Engineer: The target is universal stress protein UspA: MYKILVPVDGSEPASRAVQEAVSIASGKKDAEITLIYVSPSPVYFPFYSMVGPSLDADVKEIEEKEGNQMLDDIIEKASKNTKVTFRKKHLYGIAAQEICDYANDTKKDLIIMGNRGMGAFGQVILGSVSNKVLHLAQCPVMIVK

The starting design is an 89-residue minibinder: SLERLGIAVDDERNEIRFIDADGRERSVPRSSEDGEALEAAIEALIRASAAIPELQAAAEGLLAEREQQSPAFVYRALRVFTQLLERHQ

A model of the two together, with the target as the first chain:
Amino acid sequence: MYKILVPVDGSEPASRAVQEAVSIASGKKDAEITLIYVSPSPVYFPFYSMVGPSLDADVKEIEEKEGNQMLDDIIEKASKNTKVTFRKKHLYGIAAQEICDYANDTKKDLIIMGNRGMGAFGQVILGSVSNKVLHLAQCPVMIVK
Amino acid sequence: SLERLGIAVDDERNEIRFIDADGRERSVPRSSEDGEALEAAIEALIRASAAIPELQAAAEGLLAEREQQSPAFVYRALRVFTQLLERHQ
Repeated sequence: MYKILVPVDGSEPASRAVQEAVSIASGKKDAEITLIYVSPSPVYFPFYSMVGPSLDADVKEIEEKEGNQMLDDIIEKASKNTKVTFRKKHLYGIAAQEICDYANDTKKDLIIMGNRGMGAFGQVILGSVSNKVLHLAQCPVMIVK
Repeated sequence: SLERLGIAVDDERNEIRFIDADGRERSVPRSSEDGEALEAAIEALIRASAAIPELQAAAEGLLAEREQQSPAFVYRALRVFTQLLERHQ
């Protein structure tokens, strides 16, 4: 089974990464796409901790609902014209670390990510998450333009 | 809640709608990369959160950190904090 991991965040570059993953997976006899979404953790994002313990449970509930709904919406849209197997994973933490740890722990064959955009001279601009994933990952990483 | 609070999540349009500092209704979609519109939405949230000091402080923190974070991250934080506001008003 060929295992593809696609980090998503609801952005247009992430959508293009999902489309490319479907294209690649459709060309294989046996492939699986896992969509991964990483929510901020208050431990790593101090402004979230400013909501305090009295609101913390509500924040967590809202994040869980938002993350699962986003993943479900992406899968529904991407699966309309394909028979590719999809899985979803929602994690909390620092996106690049969680993505790379998950890919390694679950033995993913490929990570597919979007770019940040194109510069004034046609060069690819990487976001901070994709740049860190390129440095940390132990499997191939594809950046979709 | 847009009329009452000046900011609201619109699930049907998948956007955040808000009243800006000039009194104009605006929106930011989930896929927005418009930094000025995202900033204006955070400022609307700060104004709407005056009665909830902890949330207002968190929104001010988001404003201060916005340029160090992706637009998608800022939008998600806005969405979470706006829903928190709606629950507690």

Where do they meet?

Analyst: Mainly along the binder's third helix. The target presents a hydrophobic patch, including Pro40, Phe45, Phe47, Tyr48, Met50 and Val51, beside a helical face mixing Leu55, Val59 and Ile62 with acidic Asp58, Glu61, Glu63 and Glu66. All structures and binding effects here are computed, not measured. Each mutant is compared with the template, the best design so far, and substitutions always refer to the binder.

Engineer: What happens with Arg30 to Ala and Leu62 to Asn?

Analyst: The mutant is predicted to bind far more weakly, with no reliable pose. In the template, loop residue Arg30 forms a salt bridge with the target's Glu66, and Leu62, in the second helix, rests against its Phe47. Losing either the charge or the hydrophobic contact could be responsible.

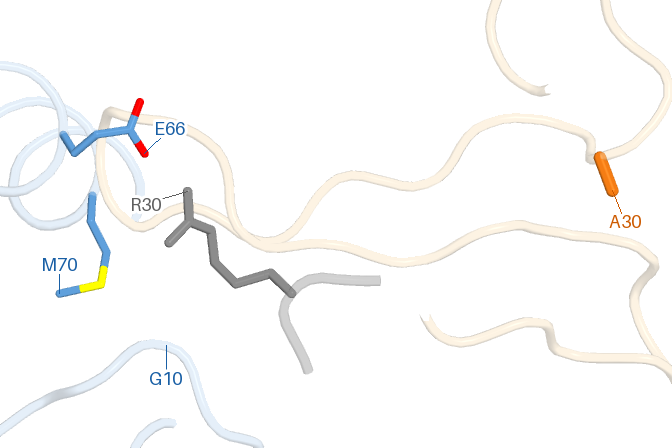
Arg30 to Ala overlaid on the template near target Gly10, Glu66 and Met70, with the old side chain gray, the new one orange and target residues blue. The close-ups each come from a single predicted structure, whose polar contacts are dashed; the text goes by what most predictions agree on, which may be fewer bonds.

Engineer: And Gln83 to Asn with Leu84 to Phe, in the third helix?

Analyst: That pair is predicted to be very damaging, leaving the pose uncertain. Gln83 hydrogen-bonds to target Glu66, while Leu84 nestles among target Leu55, Asp58, Val59 and Ile62. Asparagine may fall short of its partner, and phenylalanine may be too bulky.

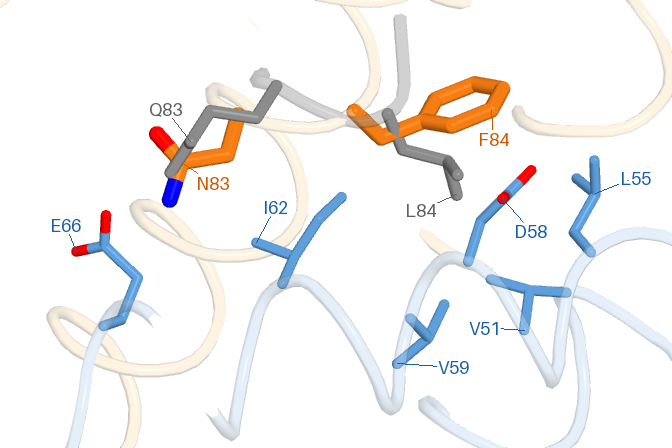
Gln83 to Asn and Leu84 to Phe overlaid on the template near target Leu55, Val59, Ile62 and Glu66.

Engineer: What about Asp11 to Arg and Glu60 to Arg?

Analyst: This mutant is predicted to bind more tightly and becomes the template. Loop residue Asp11 places a negative charge near target Glu66, and arginine turns that likely repulsion into a salt bridge. Position 60, in the second helix, has no lasting contact either way, though reversing its charge might also suit this acidic surface.

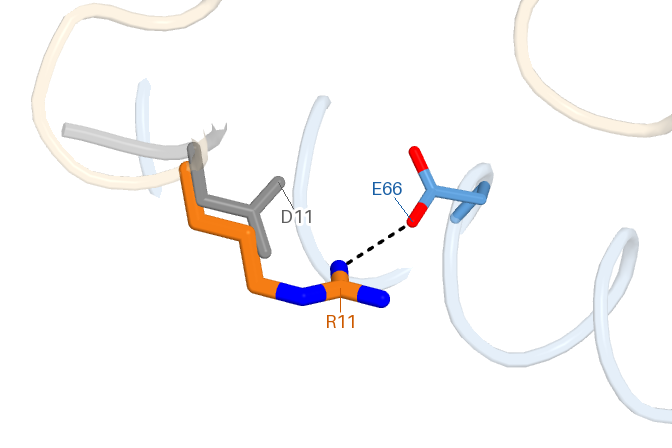
Asp11 to Arg beside target Glu66.

Engineer: Next, Arg11 to His with Leu84 to Pro?

Analyst: Predicted binding is much weaker, and no dependable pose emerges. Histidine is shorter and mostly neutral, a poor substitute in Arg11's salt bridge to target Glu66. Proline probably distorts the helix where Leu84 meets target Leu55, Val59 and Ile62.

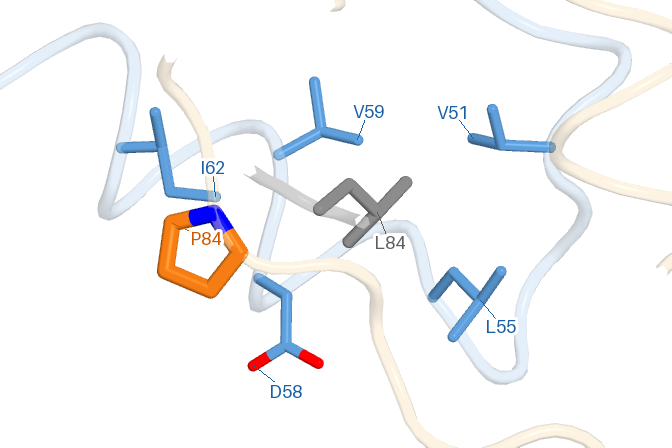
Leu84 to Pro overlaid on the template near target Leu55, Val59 and Ile62.

Engineer: How do Phe73 to Glu and Arg79 to Ser fare?

Analyst: Together they are predicted to be severely damaging. Phe73, early in the third helix, lies against target Pro40, Phe45 and Phe47, whereas glutamate only grazes Phe45. Serine gives up Arg79's salt bridge to target Glu66. New packing by binder Ala77, Val80 and Phe81 apparently cannot compensate.

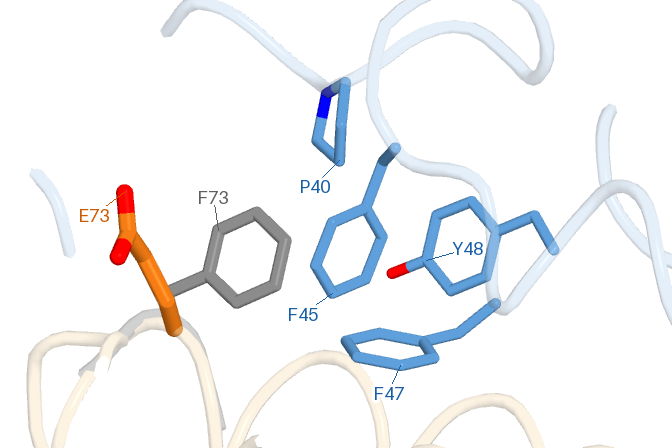
Phe73 to Glu near target Pro40, Phe45 and Phe47.

Engineer: Take Pro71 to Ala with Leu84 to Tyr.

Analyst: The mutant is predicted to bind much more weakly. Pro71, in the third helix, only brushes target Arg116, and alanine makes no stable contact. Tyrosine keeps most of Leu84's partners but loses target Val51, and binder His88 stops packing against target Leu55. The ring may crowd the site, though losing proline could also alter the helix.

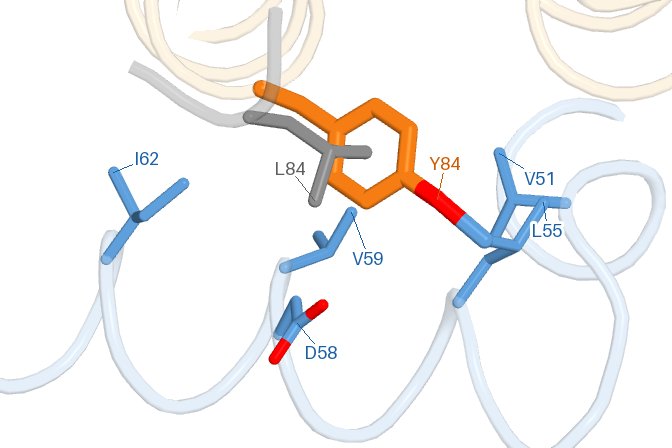
Leu84 to Tyr among target Val51, Leu55, Val59 and Ile62.

Engineer: What of Glu54 to Gln and Ala77 to Gln?

Analyst: They are predicted to be advantageous, and both enter the template. Gln54, in the second helix, keeps the contact with target Val51 while shedding a negative charge. Gln77, in the third, trades alanine's contact with target Tyr48 for Pro40 and Phe47. Binder Phe81 gains target Val51, while binder Arg30 loses its salt bridge. Better packing, less repulsion or both could explain the gain.

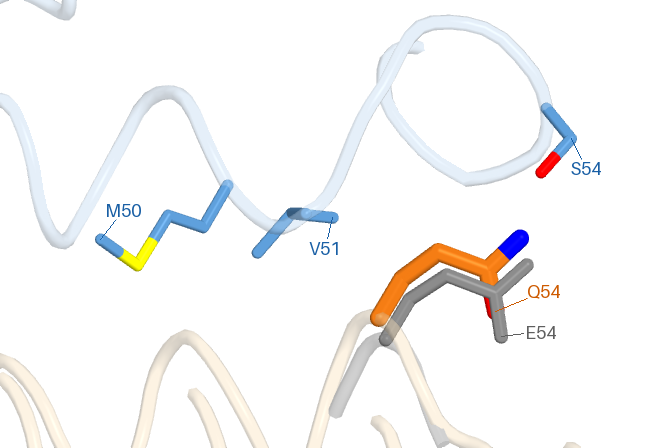
Glu54 to Gln near target Met50, Val51 and Ser54.

Engineer: And Ala58 to Gln with Arg79 to Val?

Analyst: Much weaker binding is predicted. Gln58, in the second helix, presses against target Phe47, Tyr48 and Met50, where alanine makes only slight contact, but binder Ala57, Leu62 and Phe73 each lose a contact with that patch. Val79 still touches target Glu66 but cannot form a salt bridge. Crowding and lost charge are both plausible causes.

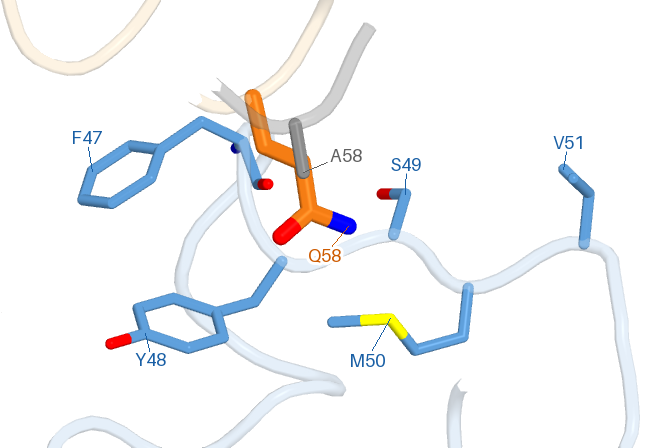
Ala58 to Gln near target Phe47, Tyr48 and Met50.

Engineer: What about two loop substitutions, Ser31 to His and Ser70 to Lys?

Analyst: They are predicted to be highly damaging, and the pose shifts. The serines only skim target Gly10 and Asp9, respectively. His31 finds no regular partner, while Lys70 sits near target Arg116, suggesting repulsion. Binder Ala72 loses target Asp9, and binder Phe73 loses target Phe47.

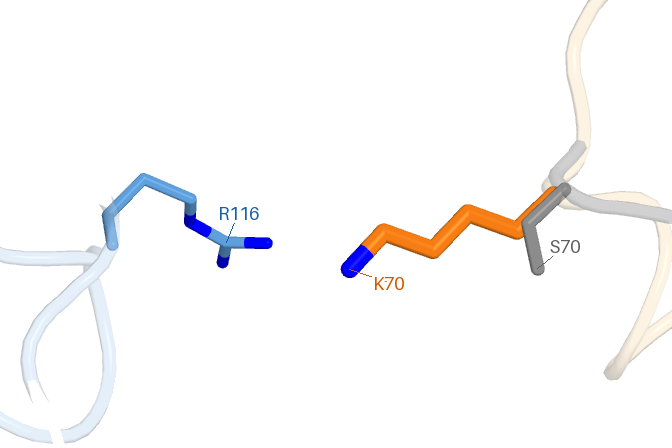
Ser70 to Lys near target Arg116, with the template overlaid on the mutant's pose.

Engineer: Gly61 to Asn with Leu62 to Tyr, in the second helix?

Analyst: This mutant is predicted to bind far more weakly. Asn61 grazes target Met50 where glycine grazes Phe47. Tyr62 keeps leucine's contact with Phe47, but binder Glu65 and Phe73 lose theirs. Added bulk may prevent the helices from closing around that ring.

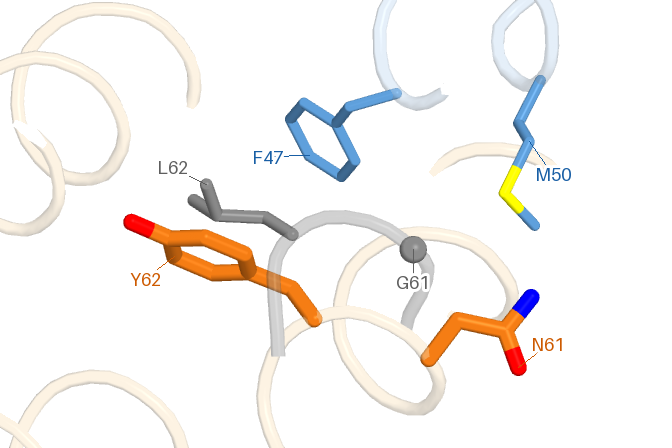
Gly61 to Asn and Leu62 to Tyr near target Phe47 and Met50.

Engineer: How about Leu62 to Trp and Val80 to Lys?

Analyst: The pair is predicted to be very damaging, with no trustworthy pose. Tryptophan may be too large for Leu62's place beside target Phe47. Val80, in the third helix, fits against target Ile62 and Glu63, where a long, charged lysine may pack poorly despite the nearby acids.

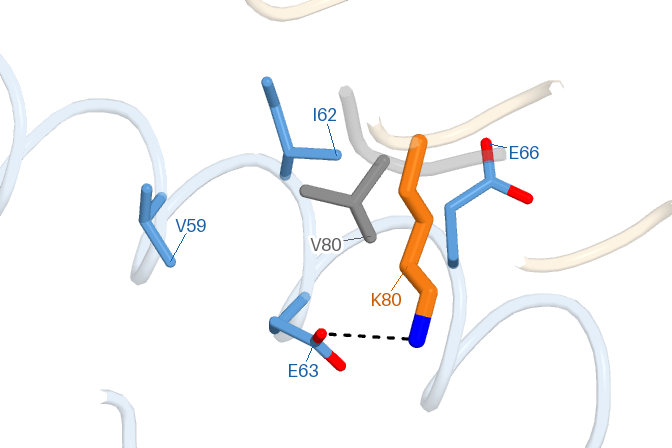
Val80 to Lys overlaid on the template near target Val59, Ile62, Glu63 and Glu66.

Engineer: And Arg30 to Leu with Ile42 to Leu?

Analyst: Tighter binding is predicted, making this the new template. Arg30 by now only brushes target Gly10 and Met70, and leucine brushes Gly10. Position 42, in the first helix, has no steady contact with either side chain. Binder Arg76 even loses its hydrogen bond to target Tyr37, so the contacts do not explain the gain.

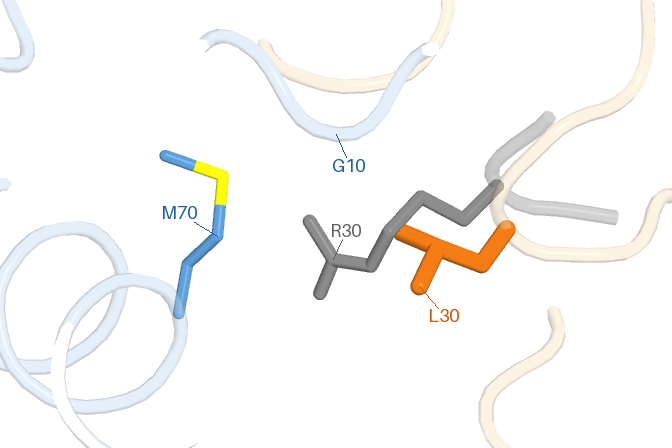
Arg30 to Leu near target Gly10 and Met70.

Engineer: What do Glu15 to Ala and Gln83 to Phe do?

Analyst: They are predicted to be tolerated, without a gain, so the template stays. Position 15, on a strand, makes no lasting contact. Phe83 retains glutamine's packing against target Ile62 and Glu66 but loses the hydrogen bond, and binder Arg76 loses its salt bridge to Glu66. The ring's hydrophobic surface may offset those losses.

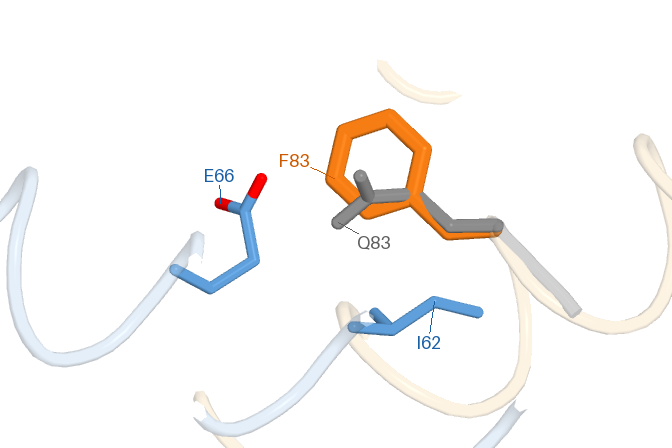
Gln83 to Phe beside target Ile62 and Glu66.

Engineer: Ser31 to Gly with Ile46 to Val?

Analyst: Predicted binding is about the same, and neither is kept. Ser31 lightly touches target Gly10 and Glu12, and glycine still skims Gly10. Position 46, in the first helix, has no regular target partner, so the interface changes little.

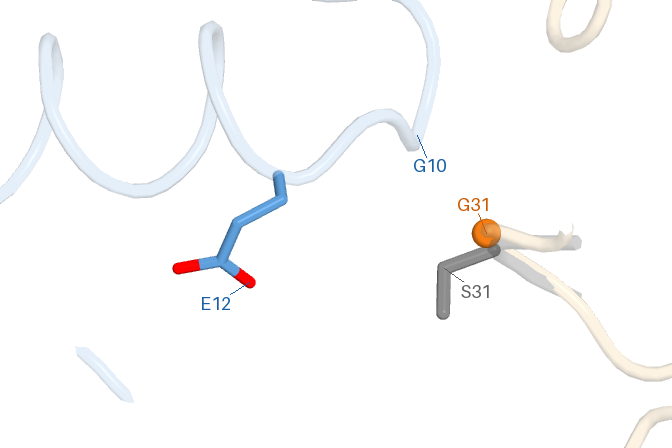
Ser31 to Gly near target Gly10 and Glu12.

Engineer: What about Gln77 to Ala and Arg79 to Ser?

Analyst: The mutant is predicted to bind much more weakly. Ala77 returns to target Tyr48, surrendering glutamine's packing against Pro40 and Phe47 and the hydrogen bond it makes to Glu63 in this template. Ser79 loses target Glu66. Each mutant lacking Arg79 fares badly, suggesting its salt bridge matters, though each carries a second substitution.

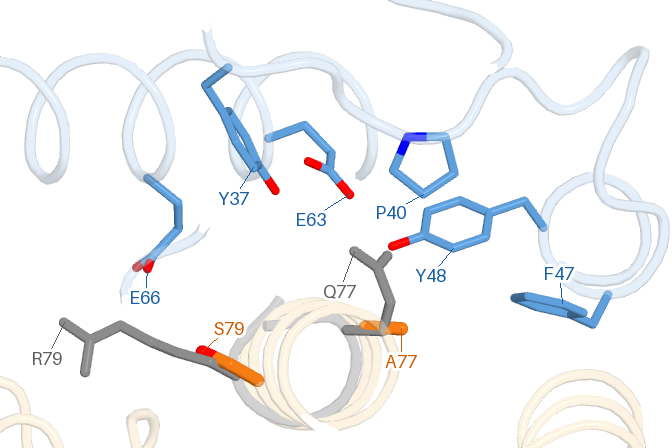
Gln77 to Ala and Arg79 to Ser near target Pro40, Phe47, Tyr48, Glu63 and Glu66.

Engineer: And Ser31 to Thr with Leu84 to Met?

Analyst: Weaker binding is predicted, though the drop is less severe. Thr31 loses serine's faint contacts. Met84 keeps target Leu55, Val59 and Ile62, but binder Phe81 and Arg87 stop packing against target Val51 and Asp58, respectively. Flexible methionine may imitate branched leucine imperfectly.

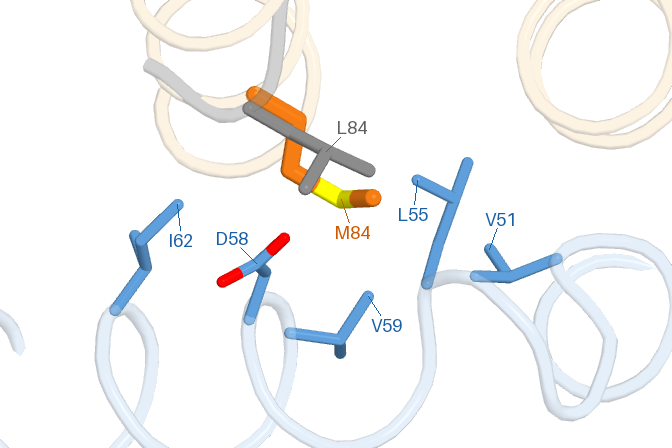
Leu84 to Met among target Leu55, Val59 and Ile62.

Engineer: How does Gln69 to His with Gln83 to Phe compare?

Analyst: It is predicted to be tolerated, roughly matching the template, which stays. Loop residue His69 settles against target Phe45, which glutamine hardly reaches, and binder Glu65 gains a hydrogen bond to the backbone of target Phe47. Phe83 again keeps its packing while hydrogen bonding to target Glu66 is lost. Gains and losses may cancel.

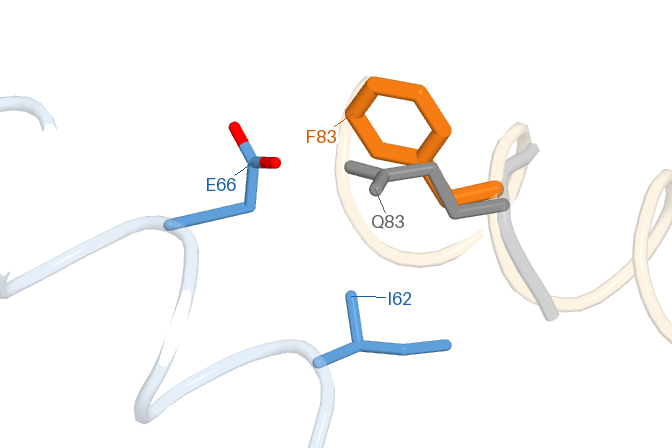
Gln83 to Phe beside target Ile62 and Glu66.

Engineer: And Ala58 to Val with Leu84 to Glu?

Analyst: These are predicted to be severely damaging, with no reliable pose. Valine adds bulk where Ala58 just reaches target Phe47, Met50 and Val51. Glutamate would put a charge among target Leu55, Val59 and Ile62, close to acidic Asp58, probably a poor fit on both counts.

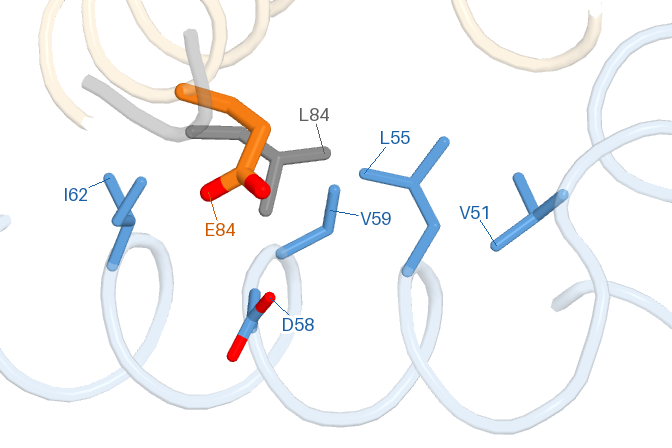
Leu84 to Glu overlaid on the template near target Leu55, Asp58, Val59 and Ile62.

Engineer: Which design comes out best?

Analyst: The one carrying Asp11 to Arg, Arg30 to Leu, Ile42 to Leu, Glu54 to Gln, Glu60 to Arg and Ala77 to Gln. It has a confidently modelled interface and is predicted to bind far more tightly than the starting design: SLERLGIAVDRERNEIRFIDADGRERSVPLSSEDGEALEAALEALIRASAAIPQLQAAARGLLAEREQQSPAFVYRQLRVFTQLLERHQ

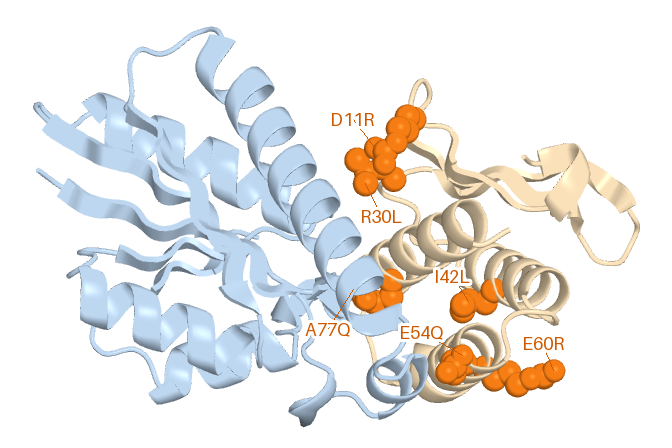
The final complex, with the target pale blue, the binder pale orange and side chains that differ from the start as orange spheres.

Engineer: So what does this target want from a binder?

Analyst: The predictions favor snug hydrophobic packing edged with positive charge, although paired substitutions leave individual contributions uncertain. Binder Leu62, Phe73 and Phe81 surround target Phe47, and Gln77 joins them while hydrogen-bonding to target Glu63. Binder Val80 and Leu84 cover the face around target Ile62, with leucine favored over every replacement tried at 84. Binder arginines at 11, 76 and 79 pair with target Glu66, and Arg87 pairs with target Asp58 and Glu61. Binder position 83 accepts glutamine or phenylalanine.

The predictions argue against extra bulk at binder positions 58, 61 and 62, charges at 73, 80 and 84, and rings or proline at 84. They also disfavor losing Arg79 or placing like charges together, whether an acid beside target Glu66 or a lysine beside target Arg116.